Designing a minibinder for the growth inhibitor PemK

The target is the bacterial growth inhibitor PemK.

Target sequence: MGLSQYDVCLVQLDPTVGKEIKKTRPCLILSPDEMNEFSHTIIIAPMTTKDHLEIPTRIRTKFQKKIGWIALDQLGSIDKRRITKTLGAINRTCISKIKAVLKEMLID

Starting binder sequence: SLRKFFEMFLSLFRAAAASGGNVEQVFEILDRQLDDFYEGAKKRGMKEYVELVKEFKRRLRDEYERARS

Every structure and outcome here reflects a computer prediction of the interface, not a laboratory measurement.

Step 1 makes two replacements in the starting binder, L30V in helix 2 and Y49R in helix 3. Binder L30 grazes target L75, while Y49 rests against target E34 and F38. The variant ranks lower, and the starting design remains the running best. No reliable pose emerges. Losing the aromatic ring beside target F38 may matter, but the two effects cannot be separated.

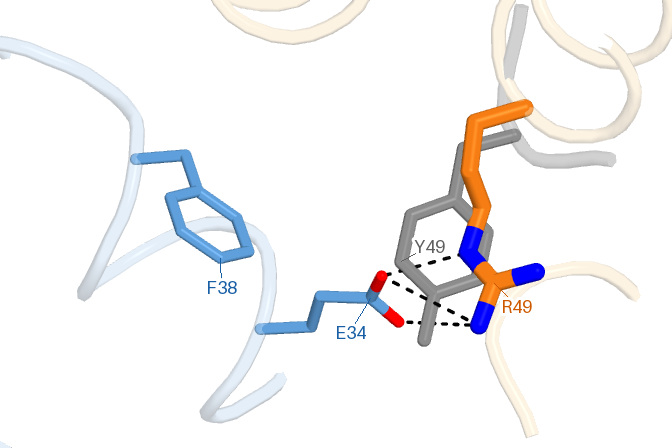
Y49R near target E34 and F38, with the old side chain in gray, the new one in orange and target residues in blue. Only one of the repeated predictions is pictured each time, with dashes for its possible hydrogen bonds; some don't hold up in repeat predictions, and the text doesn't count them.

Step 2 combines F9K in helix 1 with F37R in helix 2. F9 contacts target I43, and F37 contacts target M35 and F38. This is a far poorer predicted binder and is discarded. Its placement is uncertain, plausibly because charged groups now face a nonpolar surface.

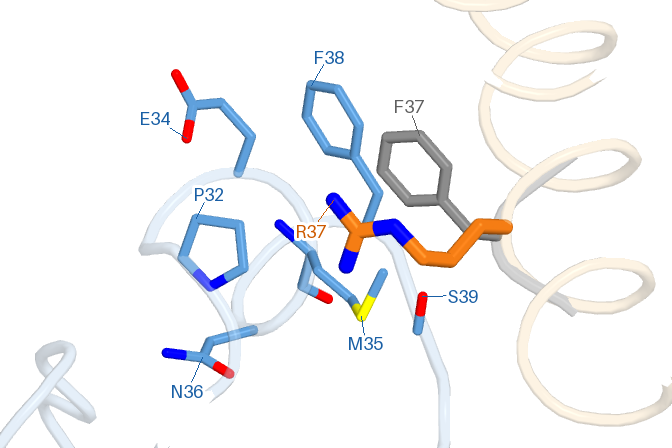
F37R laid onto the earlier pose, near target E34, M35 and F38.

Step 3 introduces K4M and A15Q in helix 1. K4 has no consistent partner, and A15 lies against target M105. The pair is predicted to strengthen binding and becomes the running best. M4 brushes target L106, Q15 only skims target M105, and binder M8 gains target L75, although L12 and Q33 lose some contacts. Methionine may suit these nonpolar surroundings better than lysine, but neither replacement is tested alone.

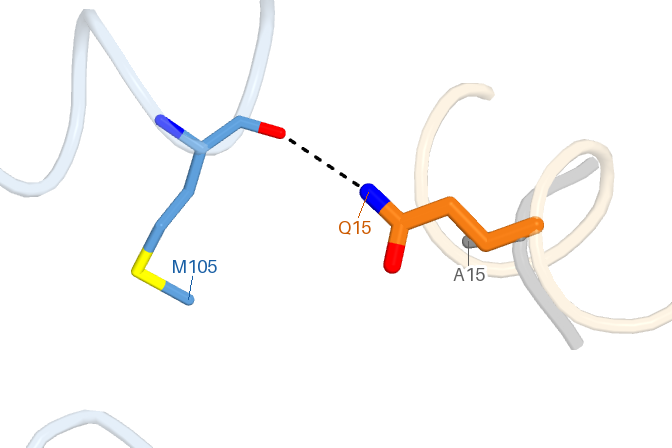
A15Q beside target M105, with the old binder laid onto the new pose.

Step 4 tries F37W. In the running best, this phenylalanine sits against target E34, M35 and F38. The design is inferior by the score and is dropped. No dependable pose is found, suggesting that the larger indole ring fits poorly despite being aromatic.

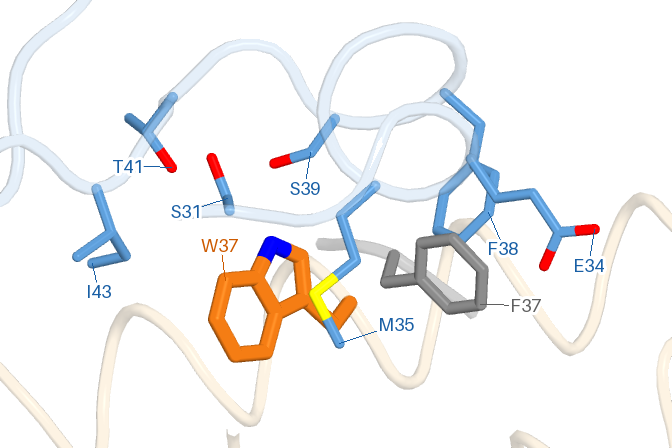
F37W among target residues including E34, M35 and F38.

Step 5 brings together L2G and E7F in helix 1 and Y49N in helix 3. L2 contacts target P32, E7 grazes target L106, and Y49 lies against target E34 and F38, hydrogen bonding to E34. The combination ranks far lower and is not kept. The binder cannot be placed with confidence. Removing packing at both positions 2 and 49 is a possible cause.

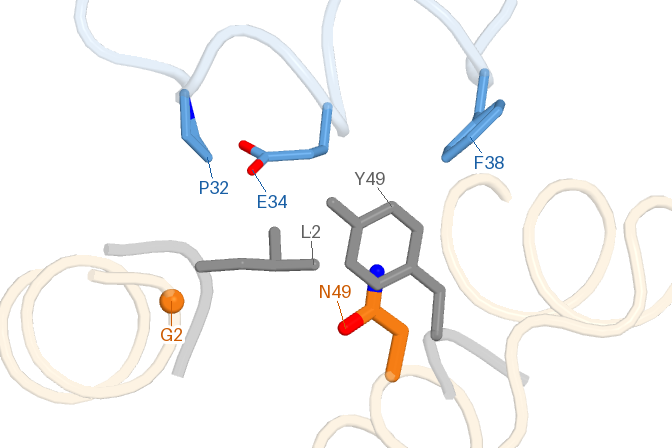
Y49N and L2G near target P32, E34 and F38.

Step 6 makes F37A, replacing the ring that meets target E34, M35 and F38 with a methyl group. The change is predicted to weaken binding, so F37 stays. The pose is unresolved, and alanine is probably too small to cover the surface that phenylalanine buries.

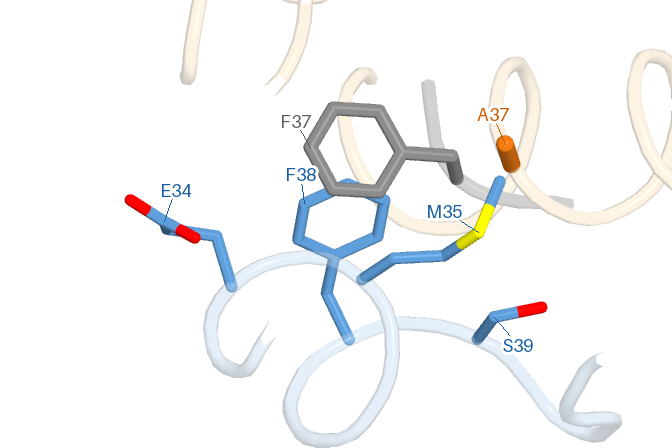
F37A near target E34, M35, F38 and S39.

Step 7 pairs L2A with R44A in helix 2. L2 rests on target P32, while R44 lies along target F38 and hydrogen bonds to the backbone of target E37. The result is far inferior by the score and is set aside. No convincing complex forms in the prediction. Shortening both side chains may remove support from separate parts of the interface.

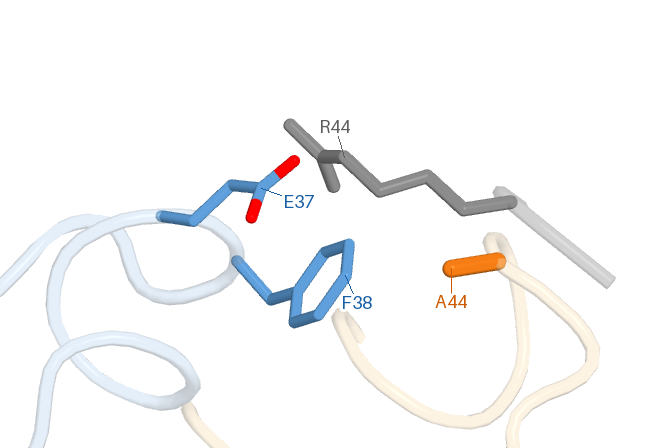
R44A beside target E37 and F38.

Step 8 applies L2D alone to the leucine that contacts target P32. It ranks lower, leaving the running best unchanged. D2 lies close to target E34, and repulsion between the two carboxylates is a likely reason. Contacts along helix 1 also rearrange, and binder D36 loses its hydrogen bond to the backbone of target H40.

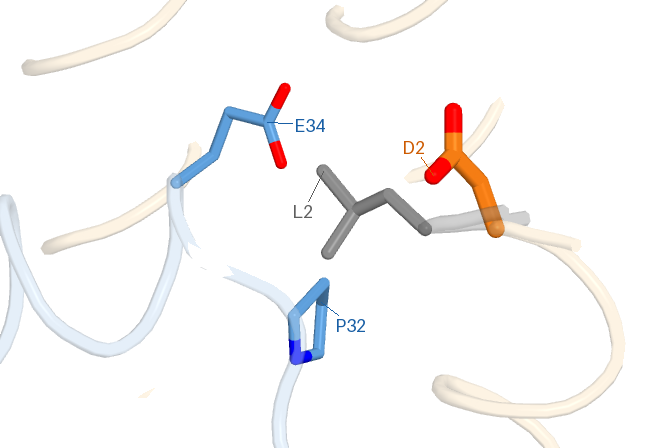
L2D near target P32 and E34.

Step 9 makes M46K in the loop after helix 2, where the methionine touches target F38. The variant is a better predicted binder and takes over as the running best. K46 touches the same ring, so the contacts do not explain the gain. Lysine may preserve the packing with its hydrocarbon stem while offering its charge to solvent.

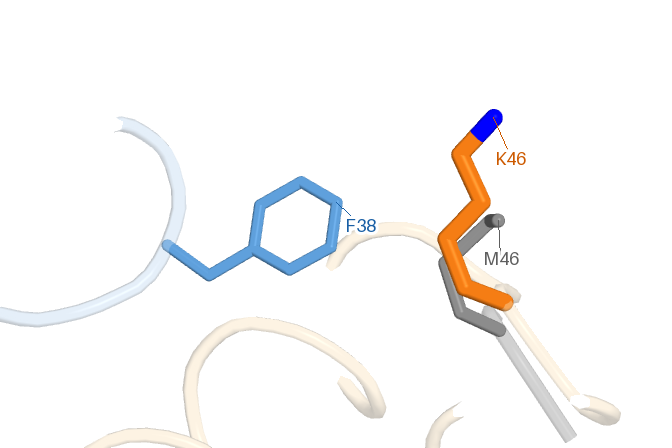
M46K beside target F38.

Step 10 combines M8L in helix 1 with G40N in helix 2. M8 contacts target L75 and L106, and G40 makes only glancing contact with target F38. Predicted binding weakens greatly, and the pair is rejected. There is no trustworthy pose to inspect. Either branching at position 8 or added bulk at position 40 could be responsible.

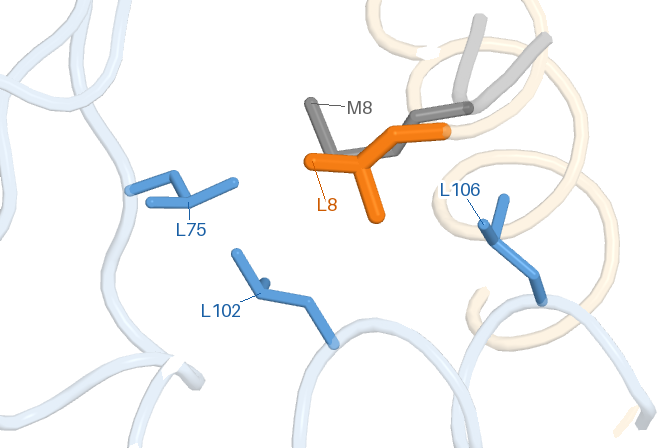
M8L near target L75, L102 and L106.

Step 11 isolates G40N, at the glycine just touching target F38. This variant also ranks far lower and is discarded. Its pose is again uncertain. G40N is therefore sufficient for a large loss, probably because helix 2 approaches the target too closely to leave room for asparagine.

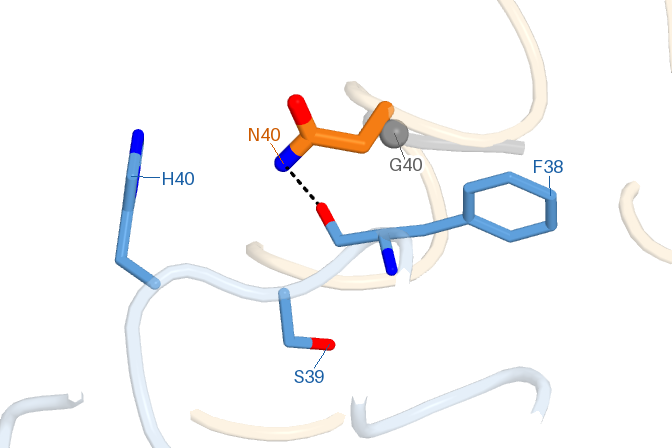
G40N near target F38, S39 and H40.

Step 12 tries E7A in helix 1, where the glutamate now has no regular target contact. The ranking is essentially unchanged, so E7 is retained. Both A7 and binder M4 settle against target L106. These added contacts apparently contribute little, and the charge at position 7 seems dispensable.

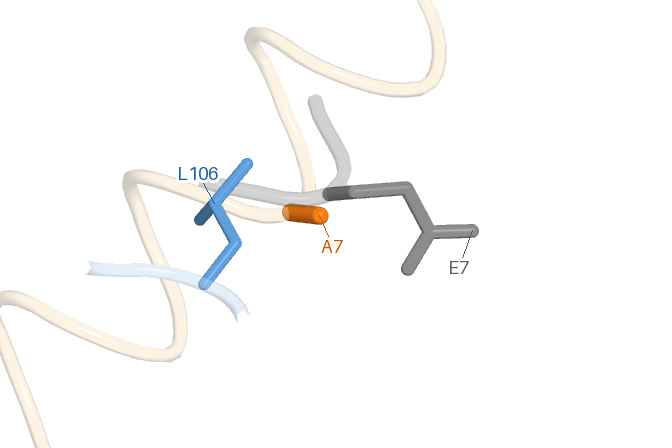
E7A beside target L106.

Step 13 introduces L2K and F5Y. L2 contacts target P32, and F5 spans target L30, S31, P32, M35 and I43. The variant is a much poorer predicted binder and is not carried forward. K2 finds no lasting partner, Y5 retains only target P32, and binder D36 loses its hydrogen bond to the backbone of target T41. Lost leucine packing could contribute, as could a tyrosine hydroxyl that is difficult to accommodate against this mostly nonpolar patch.

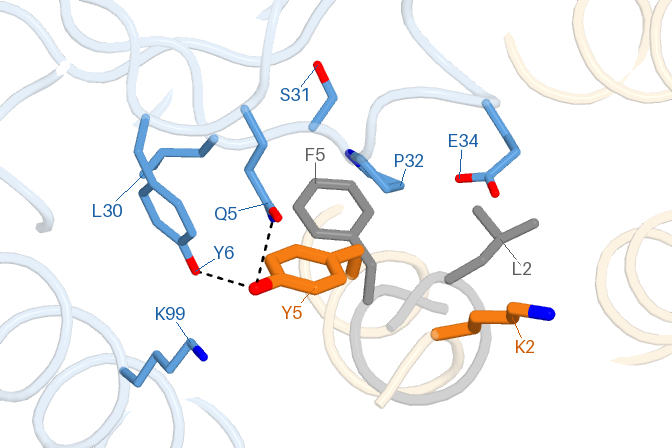
F5Y and L2K near target residues including L30, S31, P32 and E34.

Step 14 returns to the phenylalanine against target E34, M35 and F38 with F37N. It is far inferior by the score, and F37 again stays. The prediction settles on no clear pose. Since larger, smaller and polar substitutes all lose, this site appears to need both the size and the nonpolar character of phenylalanine.

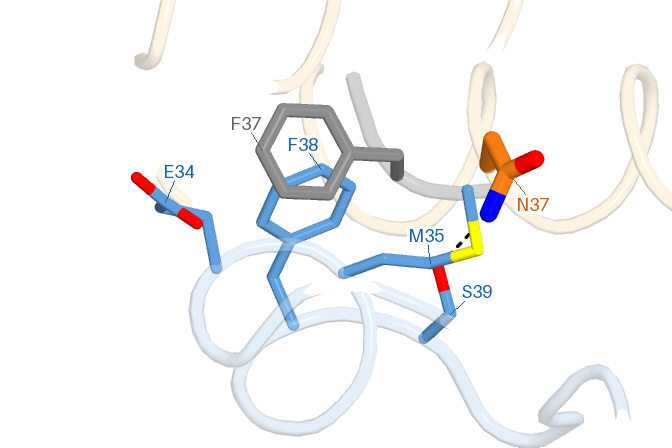
F37N near target E34, M35, F38 and S39.

Step 15 makes Q33Y in helix 2. Q33 lies against target M35 and I43 and hydrogen bonds to target T41 and S77. The design ranks much lower and is dropped. No credible pose is obtained. A rigid, bulky ring probably cannot reproduce the way the glutamine amide meets these hydroxyl groups.

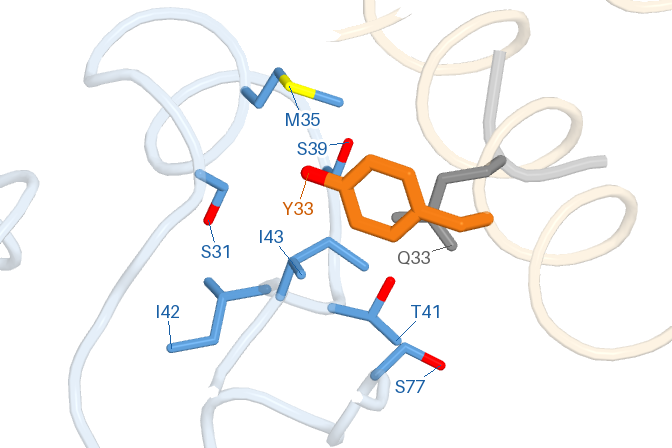
Q33Y among target residues including M35, T41, I43 and S77.

Step 16 pairs D36S with R44M in helix 2. D36 touches target S39 and H40 and hydrogen bonds to the backbone and side chains of target H40 and T41. R44 contacts target F38 and bonds to the backbone of target E37. The pair ranks about level with the running best and is not adopted. S36 maintains the hydrogen bonds to both partners, while M44 keeps the packing on F38 without the backbone bond. Neither original charge appears essential when these contacts survive.

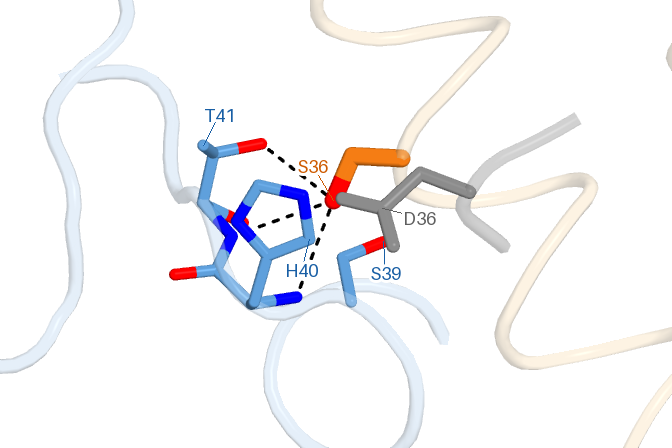
D36S beside target S39, H40 and T41.

Step 17 makes F5G, M8L and L12I in helix 1. F5 covers target L30, S31, P32, M35 and I43, M8 contacts target L75 and L106, and L12 by now has no consistent partner. The variant is superior by the score and becomes the running best. The pose shifts, with G5 skimming target Q5 and P32, L8 meeting target L102, and I12 reaching target L75 and L102. Binder F9 picks up target S31 and P32, while R44 and Y49 lose their hydrogen bonds to the target. Removing the ring may let the helix reseat so that neighbors take over its packing, although no single replacement can be credited.

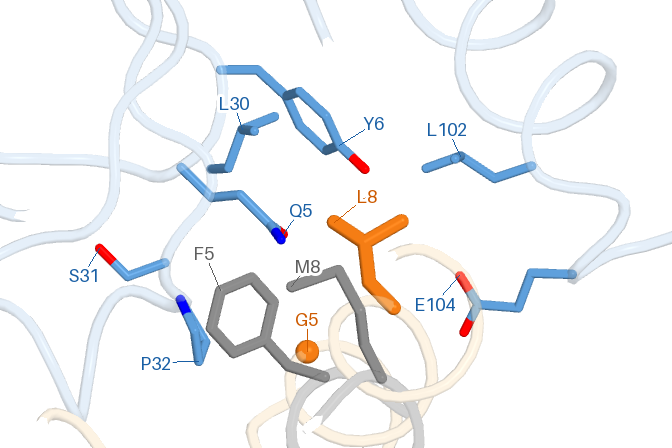
F5G and M8L near target residues including L30, P32 and L102.

Step 18 combines S11L in helix 1 with N22D in the following loop. S11 touches target L102, whereas N22 has no regular target contact. The pair is predicted to strengthen binding and is carried forward. The pose moves again, and L11 nestles against target L75, M105 and L106. Binder M4 and E7 gain target L106, and L2 trades target P32 for M35. D22 still has no partner, so better coverage of the hydrophobic patch by leucine is the likelier explanation, though it is not isolated.

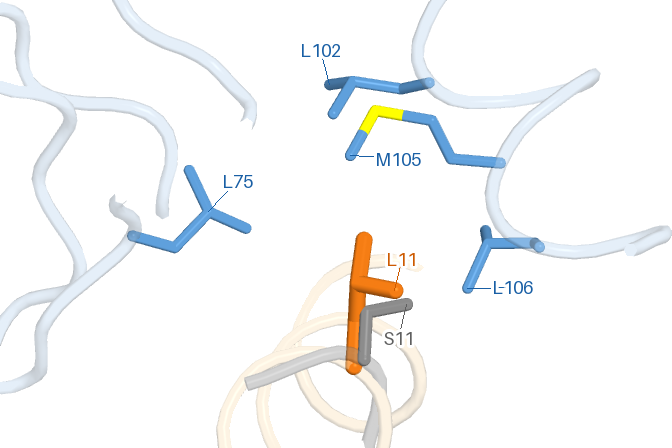
S11L near target L75, L102, M105 and L106, with the old binder laid onto the new pose.

Step 19 makes K47T in helix 3, where the lysine makes no sustained contact with the target. The variant ranks higher and becomes the running best. T47 has no partner either, but binder F37 regains target E34, A41 meets target F38, and R44 recovers its bond to the backbone of target E37. The effect is presumably indirect, perhaps an adjustment of the nearby end of helix 2.

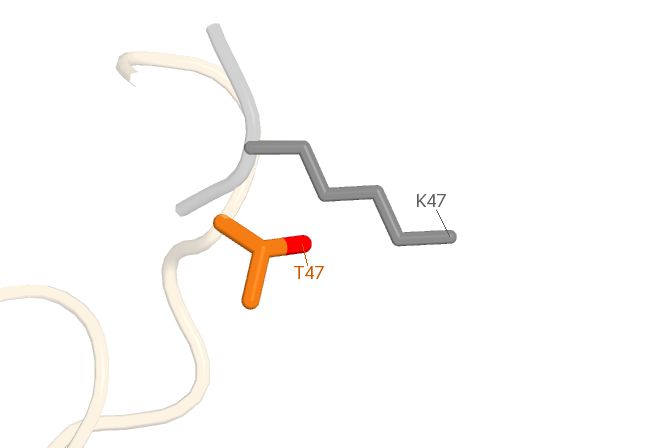
K47T, with no target residue close enough to be drawn.

The best design overall carries K4M, F5G, M8L, S11L, L12I, A15Q, N22D, M46K and K47T. It ranks far higher than the starting binder, and its interface is predicted with confidence.

Final binder sequence: SLRMGFELFLLIFRQAAASGGDVEQVFEILDRQLDDFYEGAKKRGKTEYVELVKEFKRRLRDEYERARS

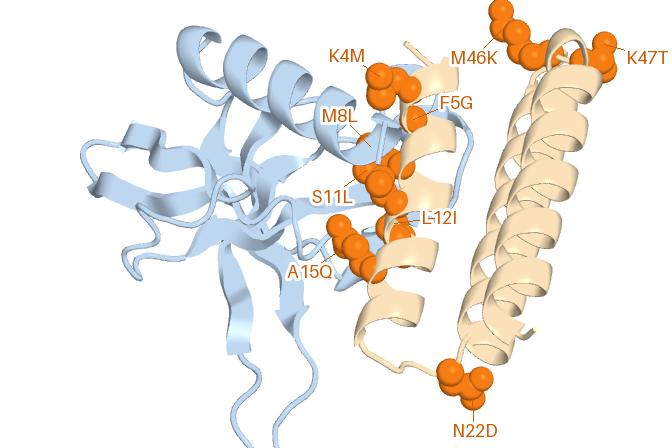
The final complex, with the target in pale blue, the binder in pale orange and side chains that differ from the start as orange spheres.

Against PemK, the predictions favor a nonpolar face on helix 1. Binder L2, F6 and F9 cover target M35, while L8, L11 and I12 spread over the patch formed by target L30, I43, L75, L102, M105 and L106, with M4 alongside. Glycine at position 5 is accommodated together with L8 and I12. In the final pose, binder Q15 adds hydrogen bonds to the backbone of target L72 and L75.

On helix 2, the predictions favor phenylalanine at position 37, against target E34, M35 and F38, and glycine at position 40. Binder A41, Y49 and a long side chain at position 44 surround target F38. Glutamine at position 33 bonds to target S77, and a short polar residue at position 36 engages target H40. The changes to avoid are a negative charge at binder position 2 near target E34, a bulky ring at 33, a larger, smaller or polar substitute at 37, and added bulk at 40.